# Substitutions in a minibinder directed at a Metasolibacillus DUF771 protein

The starting design was a helical minibinder of 92 residues, modelled against a DUF771 domain-containing protein from Metasolibacillus, or possibly one domain of it.

Target sequence: MFLVDFEGVEVFNKNDKKALRQYIESQIDKALLELGLWYIDIERMSKLTCMSKRFLEEEIVKDPRMRVIEIRKTDDGKRWWPYQEAFETMREITSKW

Starting binder sequence: SKSSIIQGLISIVSYAINLLHSNPDLVERIKEKAKHGDFPDVLSEEVVEEAAKREGKDSVPTKVVELLLLVRFHEEDADEYLDEILRILANN

A model of the two together, with the target as the first chain:
């Protein structure tokens, strides 16, 4: 009646775990995006816009409209922007380009 | 079984996402608090608290929800958190 089993972790190889991690991350990110909770940093912004981080620093994130929506944990900590508001604001900044 | 564990994971991921989609007050509270805090910490605290309110602090759904958010936001230890999720689901 007694079974000697390995924990479920050993059933999953490294490729399985990589796929499960990707699934978890993609589902959470999708939900956050849909709910307007997705926050982006300068690296993500660069990837999404195809603009360099230097270009974003000089032309986008210094704009007062971007600074108003900027979020930090501490005064000189990492900067985040709420995705939807950042996208809309960048559209406004770039509208005359 | 491997399949049973995967179905449990999919179910709890769906549960966590639905906590956000079905609860506009929770989403607005996260947005407000994130203005003055670290977004991953604010998100995790609020979602885990909501799960605990509904399912109990020590319940499998609440424990797994917390670990899911750690997998997403604590990349250095994400494999360790995933392993713990799989252990919990294998034993329940």
């Amino acid at each position: 009646m007694f079974l000697v089993d390995f924990e479920g972790v050993e059933v999953f190889n490294k490729n399985d775990k990589k796929a499960l991690r990707q699934y978890i991350e993609s589902q959470i990110d999708k939900a956050l995006l849909e709910l307007g909770l997705w926050y982006i940093d300068i690296e993500r912004m660069s990837k999404l816009t195809c603009m360099s981080k230097r270009f974003l620093e000089e032309e986008i994130v210094k704009d007062p409209r971007m600074r108003v929506i900027e979020i930090r944990k501490t005064d000189d900590g990492k900067r985040w922007w709420p995705y939807q508001e950042a996208f809309e604001t960048m559209r406004e900044i770039t509208s005359k380009w | 079984s491997k399949s049973s564990i995967i179905q449990g994971l999919i179910s709890i991921v769906s549960y966590a996402i639905n906590l956000l989609h079905s609860n506009p007050d929770l989403v607005e509270r996260i947005k407000e608090k994130a203005k003055h805090g670290d977004f991953p910490d604010v998100l995790s605290e609020e979602v885990v608290e909501e799960a605990a309110k509904r399912e109990g602090k020590d319940s499998v759904p609440t424990k797994v929800v917390e670990l899911l958010l750690l997998v997403r936001f604590h990349e250095e230890d994400a494999d360790e958190y995933l392993d713990e999720i799989l252990r919990i689901l294998a034993n329940n």

The binder's first helix lay along a largely nonpolar stretch of the target, from Phe12 through Leu20, Tyr23 and Ile24 to Leu35. Its second and third helices met the target loop containing Leu37 and Tyr39. Its fourth and fifth helices added packing and salt bridges to target Lys17, Arg21 and Asp29.

All structures and binding effects were computed from modelled interfaces, and none was measured. Each candidate was compared with the parent sequence, meaning the best design up to that point. Substitutions always refer to the binder.

## 1. Isoleucine 10 to lysine

Changing isoleucine 10 to lysine, in the first helix, was predicted to be neutral. Both side chains lay against target Tyr23, so the hydrocarbon portion of lysine could apparently stand in for isoleucine. The starting design remained the parent sequence.

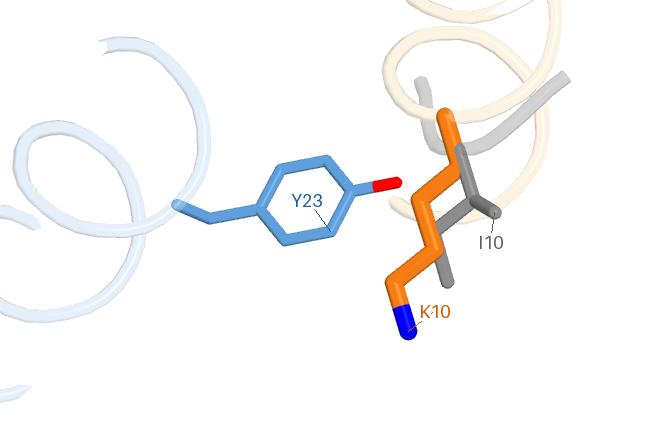
Isoleucine 10 to lysine beside target Tyr23, with the old side chain in gray, the new one in orange and target residues in blue. Here and below, any dashes link polar atoms that lie close in one sampled model; only those that persist from model to model count as bonds in the text.

## 2. Alanine 34 to proline

In the second helix, alanine 34 to proline was predicted to leave binding essentially unchanged. Alanine had rested on target Tyr39, whereas proline only grazed that ring and target Ile71. Binder Phe39 also lost contact with target Leu32. Proline often disturbs helices but seemed tolerated here, although it was not retained.

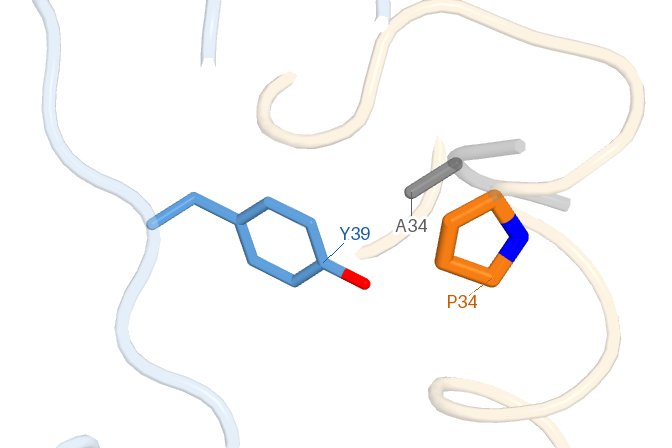
Alanine 34 to proline, shown with target Tyr39.

## 3. Leucine 68 to tyrosine and leucine 82 to aspartate

Together, leucine 68 to tyrosine and leucine 82 to aspartate were predicted to impair binding severely and were discarded. Tyr68, in the fourth helix, kept the contact with target Ile24. In the fifth helix, Leu82 had packed against target Lys17, Leu20 and Arg21, while aspartate made only a salt bridge to Arg21. Trading nonpolar packing for a charge was a plausible cause, but crowding by the larger tyrosine could not be excluded.

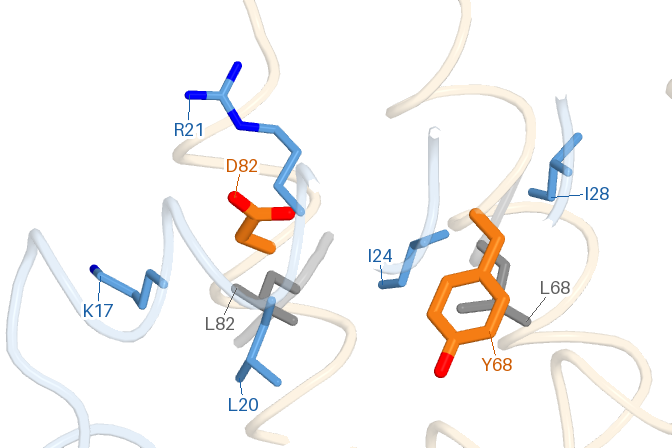
Leucine 68 to tyrosine and leucine 82 to aspartate, with target Lys17, Leu20, Arg21, Ile24 and Ile28.

## 4. Isoleucine 10 to lysine and leucine 68 to alanine

Pairing isoleucine 10 to lysine with leucine 68 to alanine was predicted to be neutral. Lys10 again lay on target Tyr23. Ala68 only brushed target Ile24 and Ile28, while binder Ile6 gained contact with target Leu20. The leucine's packing against Ile24 thus appeared dispensable. Neither substitution was kept.

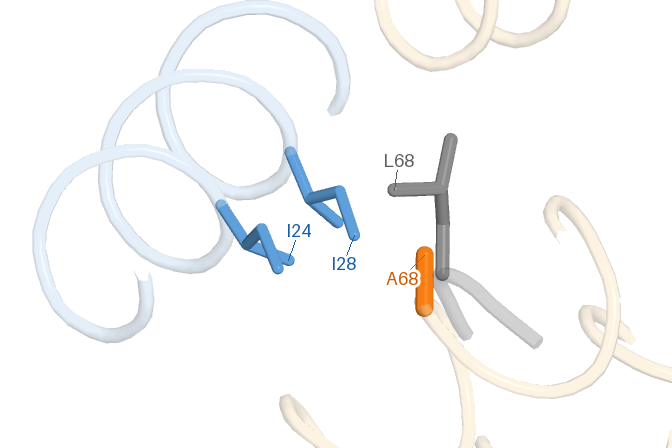
Leucine 68 to alanine, near target Ile24 and Ile28.

## 5. Alanine 16 to leucine

Alanine 16 to leucine was predicted to have little effect on binding. Alanine had made no consistent target contact, but leucine reached from the first helix to target Ile28. Elsewhere, binder Val27 met target Leu35, and binder Glu75 formed a salt bridge with target Arg44. Why these additions brought no advantage was unclear, and the parent sequence stood.

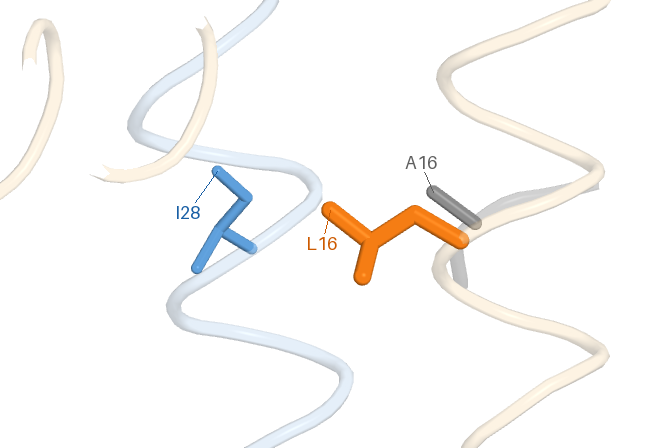
Alanine 16 to leucine, shown with target Ile28.

## 6. Arginine 87 to lysine

The substitution of arginine 87 to lysine, in the fifth helix, was predicted to be neutral and was not adopted. Lysine preserved the positive charge but lost the contact with target Val9, while binder Phe73 gained one with target Trp80. The arginine's packing probably contributed little.

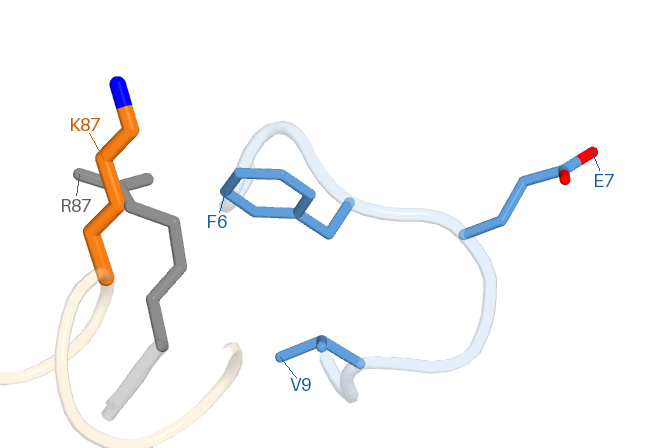
Arginine 87 to lysine, near target Phe6, Glu7 and Val9.

## 7. Phenylalanine 39 to histidine and arginine 72 to glutamate

Combining phenylalanine 39 to histidine with arginine 72 to glutamate was predicted to make little difference. In the third helix, His39 exchanged the phenylalanine's contacts with target Leu32, Leu37 and Tyr39 for Lys73 and Trp80. In the fourth, charge reversal replaced the salt bridge to target Asp29 with a potential repulsion, but Glu72 gained a salt bridge and a backbone hydrogen bond with target Arg44. Having both charges nearby may have let the target accommodate either residue. The pair was not carried forward.

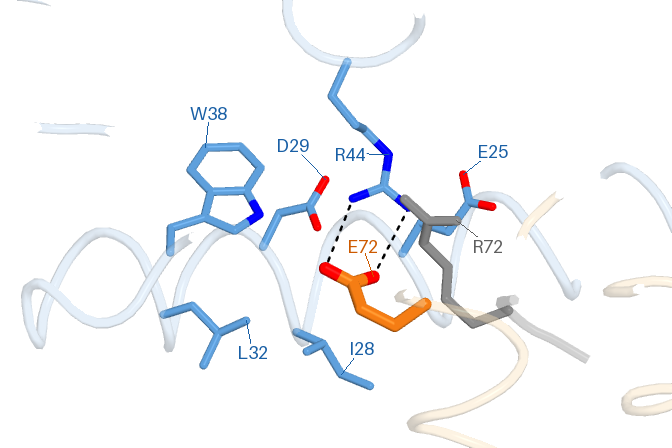
Arginine 72 to glutamate, with target Glu25, Ile28, Asp29 and Arg44.

## 8. Alanine 34 to valine

Alanine 34 to valine was predicted to improve binding. Like alanine, valine sat against target Tyr39, and binder Phe39 now also reached target Trp80, although binder Ala78 left target Arg21. The branched side chain probably filled the space beside the tyrosine ring better than alanine or proline. This candidate became the parent sequence.

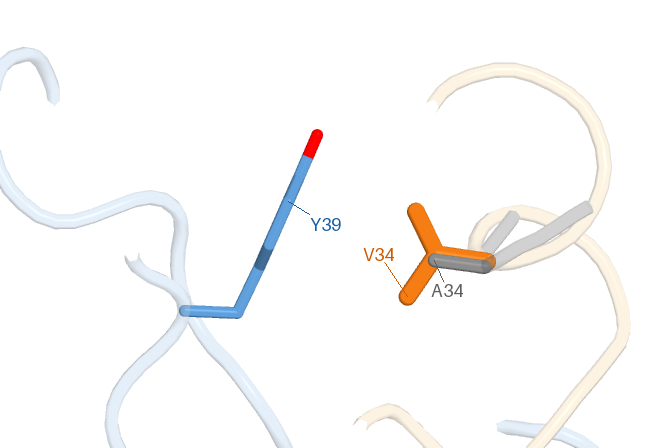
Alanine 34 to valine, shown with target Tyr39.

## 9. Histidine 21 to lysine and valine 34 to alanine

Histidine 21 to lysine, combined with valine 34 to alanine, was predicted to be deleterious. In the first helix, Lys21 replaced a hydrogen bond to target Glu34 with a salt bridge and still touched target Leu35. Ala34 lost the packing on target Tyr39, and binder Lys31 lost a hydrogen bond to the target Leu35 backbone. Reversing the earlier gain could account for the decline, though the lysine's share was unresolved. The parent sequence was kept.

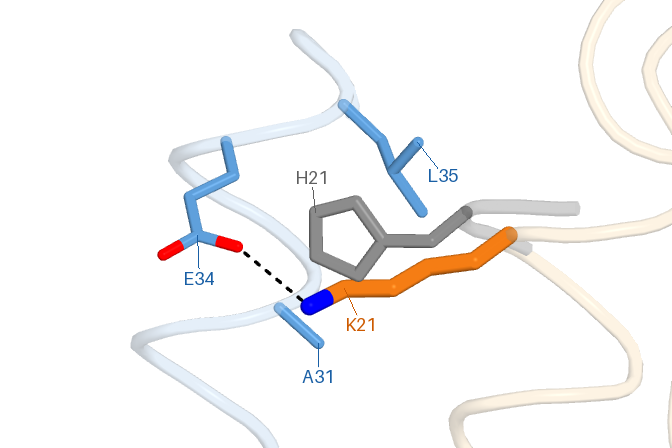
Histidine 21 to lysine, with target Ala31, Glu34 and Leu35.

## 10. Isoleucine 17 to valine

Shortening isoleucine 17 to valine, in the first helix, was predicted to be neutral. Valine kept the contact with target Ala31 but not Gln27, and binder Leu20 drew away from target Leu35. The lost contacts seemed to matter little, and the substitution was not retained.

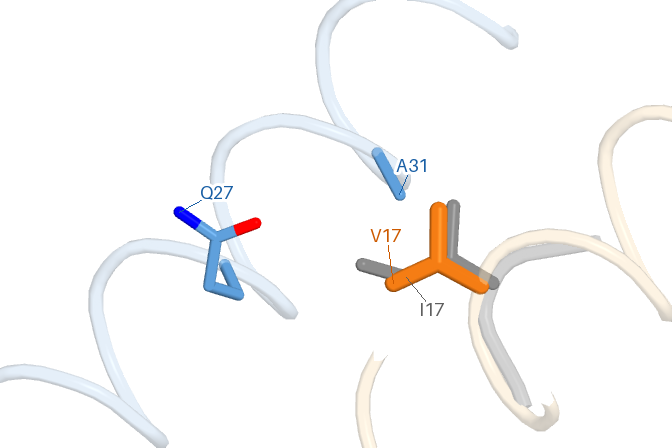
Isoleucine 17 to valine, beside target Gln27 and Ala31.

## 11. Histidine 21 to lysine and valine 34 to glycine

The candidate carrying histidine 21 to lysine and valine 34 to glycine was predicted to impair binding and was set aside. Lys21 again paired with target Glu34. Gly34 made no lasting target contact, and binder Phe39 lost target Leu32 and Trp80. This fitted a preference for nonpolar bulk at position 34, although glycine can also destabilize helices and the lysine's effect was again not isolated.

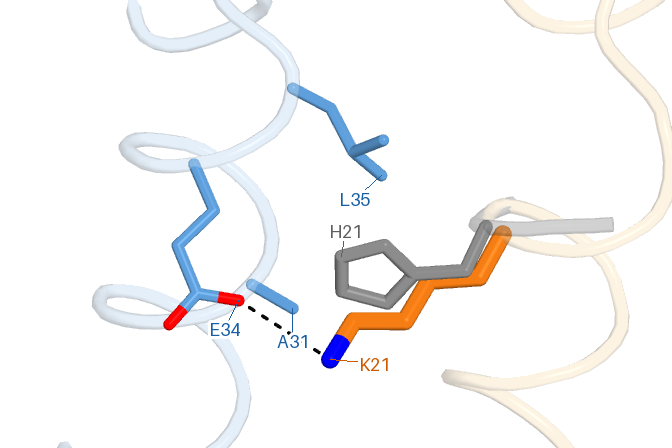
Histidine 21 to lysine, near target Ala31, Glu34 and Leu35.

## 12. Isoleucine 17 to threonine

Isoleucine 17 to threonine was predicted to leave binding about the same. As with valine, contact with target Ala31 survived, contact with Gln27 did not, and binder Leu20 left target Leu35. A small branched residue apparently sufficed, even with a hydroxyl group. The parent sequence kept isoleucine.

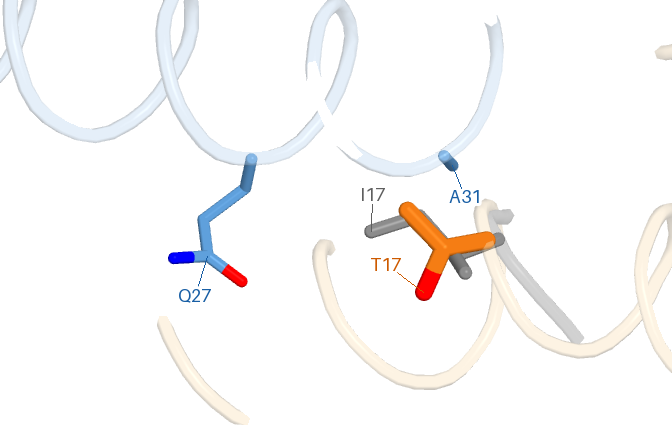
Isoleucine 17 to threonine, beside target Gln27 and Ala31.

## 13. Phenylalanine 39 to methionine

Phenylalanine 39 to methionine was predicted to be deleterious and was dropped. The phenyl ring had touched target Leu32, Leu37, Tyr39 and Trp80, of which methionine kept only Trp80. A flat ring may suit this site better than a flexible chain. Histidine's earlier tolerance was consistent with that idea, though it came in a different parent sequence and with a second substitution.

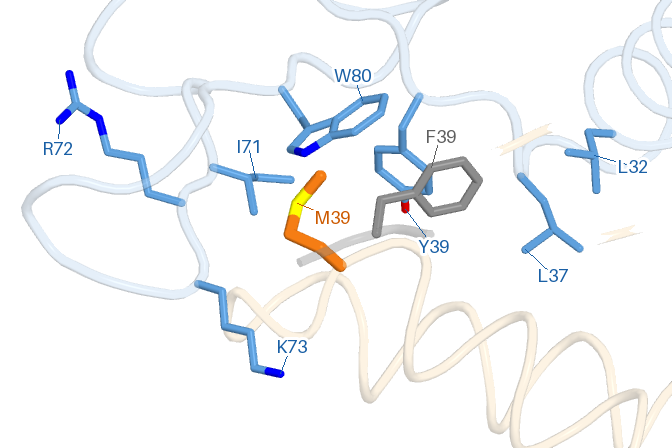
Phenylalanine 39 to methionine, with target Leu32, Leu37, Tyr39 and Trp80.

## 14. Histidine 36 to glutamate

In the second helix, histidine 36 to glutamate was predicted to be neutral. Both residues made only marginal contact with target Lys73, and the added negative charge formed no salt bridge. The position seemed too peripheral to matter, and the parent sequence was unchanged.

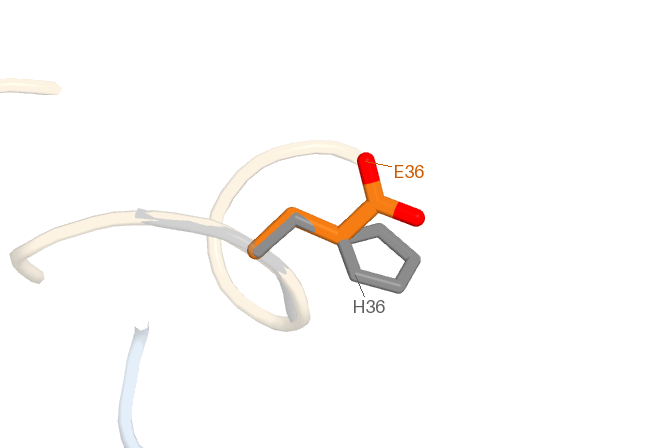
Histidine 36 to glutamate, with no target residue close enough to be drawn.

## 15. Leucine 68 to alanine

On its own, leucine 68 to alanine was predicted to be neutral and was not kept. Packing on target Ile24 gave way to glancing contact with Ile24 and Ile28, and binder Lys31 lost contact with target Gly36. As in candidate 4, the leucine appeared unnecessary, though this did not establish whether a tyrosine would fit.

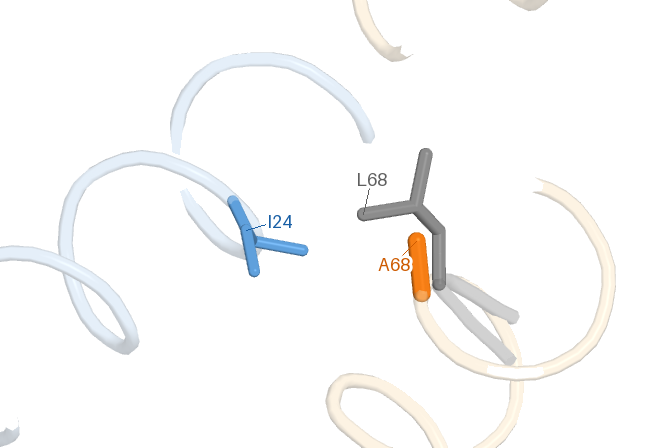
Leucine 68 to alanine, shown with target Ile24.

## 16. Lysine 31 to tryptophan and leucine 43 to aspartate

Lysine 31 to tryptophan together with leucine 43 to aspartate was predicted to impair binding greatly. In the second helix, Lys31 had hydrogen-bonded to the target Leu35 backbone and lain across Gly36 and Leu37, whereas tryptophan only skimmed Gly36. In the third, Asp43 lost the leucine's contact with target Leu32. The binder shifted position, and other contacts with target Leu32, Leu35 and Leu37 disappeared. Either the bulky ring or the charge beside a nonpolar patch could have been responsible. Both were discarded.

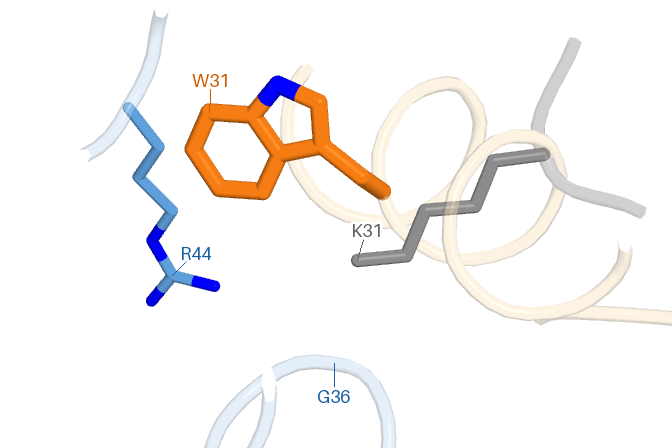
Lysine 31 to tryptophan near target Gly36 and Arg44, with the old binder laid onto the new pose.

## 17. Histidine 21 to phenylalanine and phenylalanine 39 to tyrosine

Histidine 21 to phenylalanine with phenylalanine 39 to tyrosine was predicted to be beneficial. Phe21 gave up the hydrogen bond to target Glu34 but packed against target Ala31, Glu34 and Leu35. Binder Tyr39 lost target Leu32, kept its other packing partners and added hydrogen bonds to the backbone of target Leu37 and Tyr39. Binder Val34 also reached target Ile71. Broader nonpolar coverage and a hydroxyl anchored to the loop were both plausible contributors, and their effects were not separated. This candidate became the parent sequence.

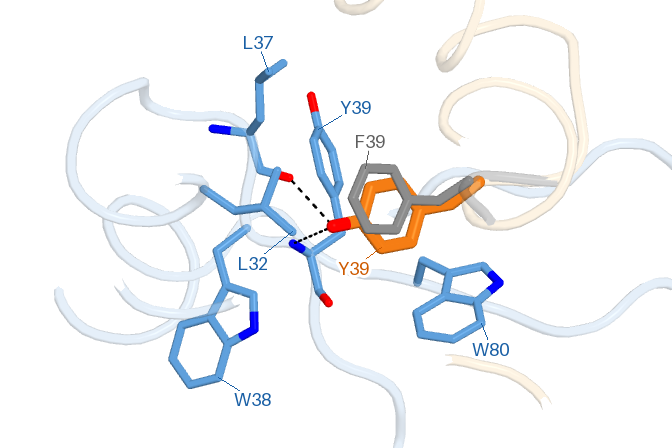
Phenylalanine 39 to tyrosine, with target Leu32, Leu37, Trp38, Tyr39 and Trp80.

## 18. Glutamate 75 to leucine

Glutamate 75 to leucine, in a binder loop, was predicted to be strongly deleterious and was not adopted. The glutamate had sat near the like-charged target Glu25, so its removal might have been expected to help. Instead, no reliable binding arrangement emerged for the candidate, and the contacts did not explain why.

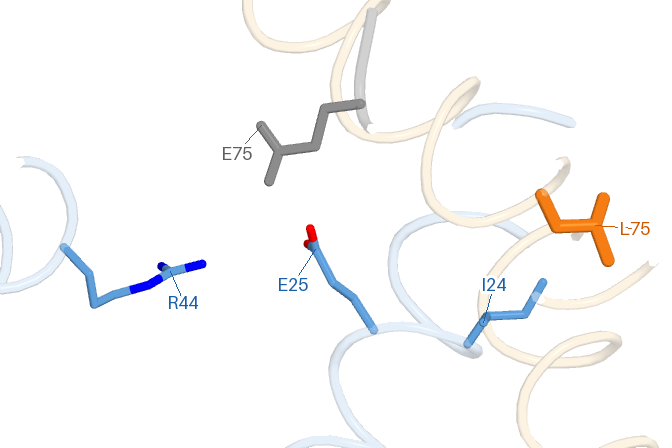
Glutamate 75 to leucine near target Ile24, Glu25 and Arg44, with the variant laid onto the earlier design's pose.

## The final design

Candidate 17 was the best overall, carrying histidine 21 to phenylalanine, alanine 34 to valine and phenylalanine 39 to tyrosine. Its interface was modelled with confidence, and it was predicted to bind far better than the starting design.

Final binder sequence: SKSSIIQGLISIVSYAINLLFSNPDLVERIKEKVKHGDYPDVLSEEVVEEAAKREGKDSVPTKVVELLLLVRFHEEDADEYLDEILRILANN

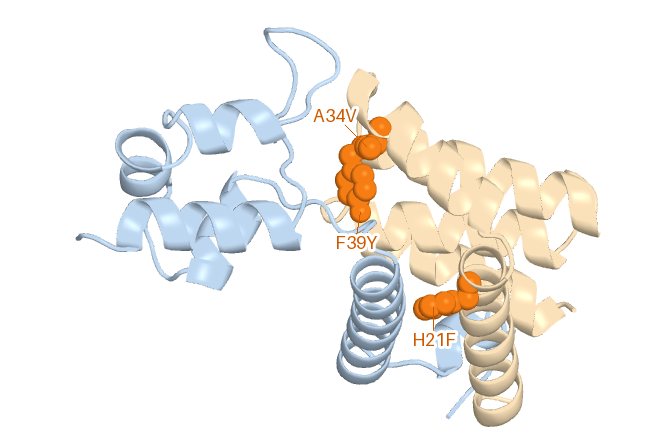
The final complex, with the target in pale blue, the binder in pale orange and the side chains that differ from the start as orange spheres.

## What the predictions favored

The modelled interface rested on nonpolar packing along the target helix from Leu20 to Leu35 and on a close fit around target Leu37, Tyr39 and Trp80. The predictions favored valine at binder position 34 and an aromatic ring at 39, with the best result when Tyr39, which hydrogen-bonded to the target backbone, accompanied Phe21. Binder positions 10, 16, 17, 36 and 87 tolerated the substitutions tried, as did 68 when reduced to alanine.

The predictions disfavored methionine at binder position 39 and leucine in place of Glu75. They also supported keeping binder Lys31, Leu43 and Leu82 and avoiding tyrosine at 68, although that evidence came only from paired substitutions. Candidates that added a salt bridge at position 21 or 82 while giving up nonpolar packing fared worse, so the predictions favored preserving that packing over adding charge pairs.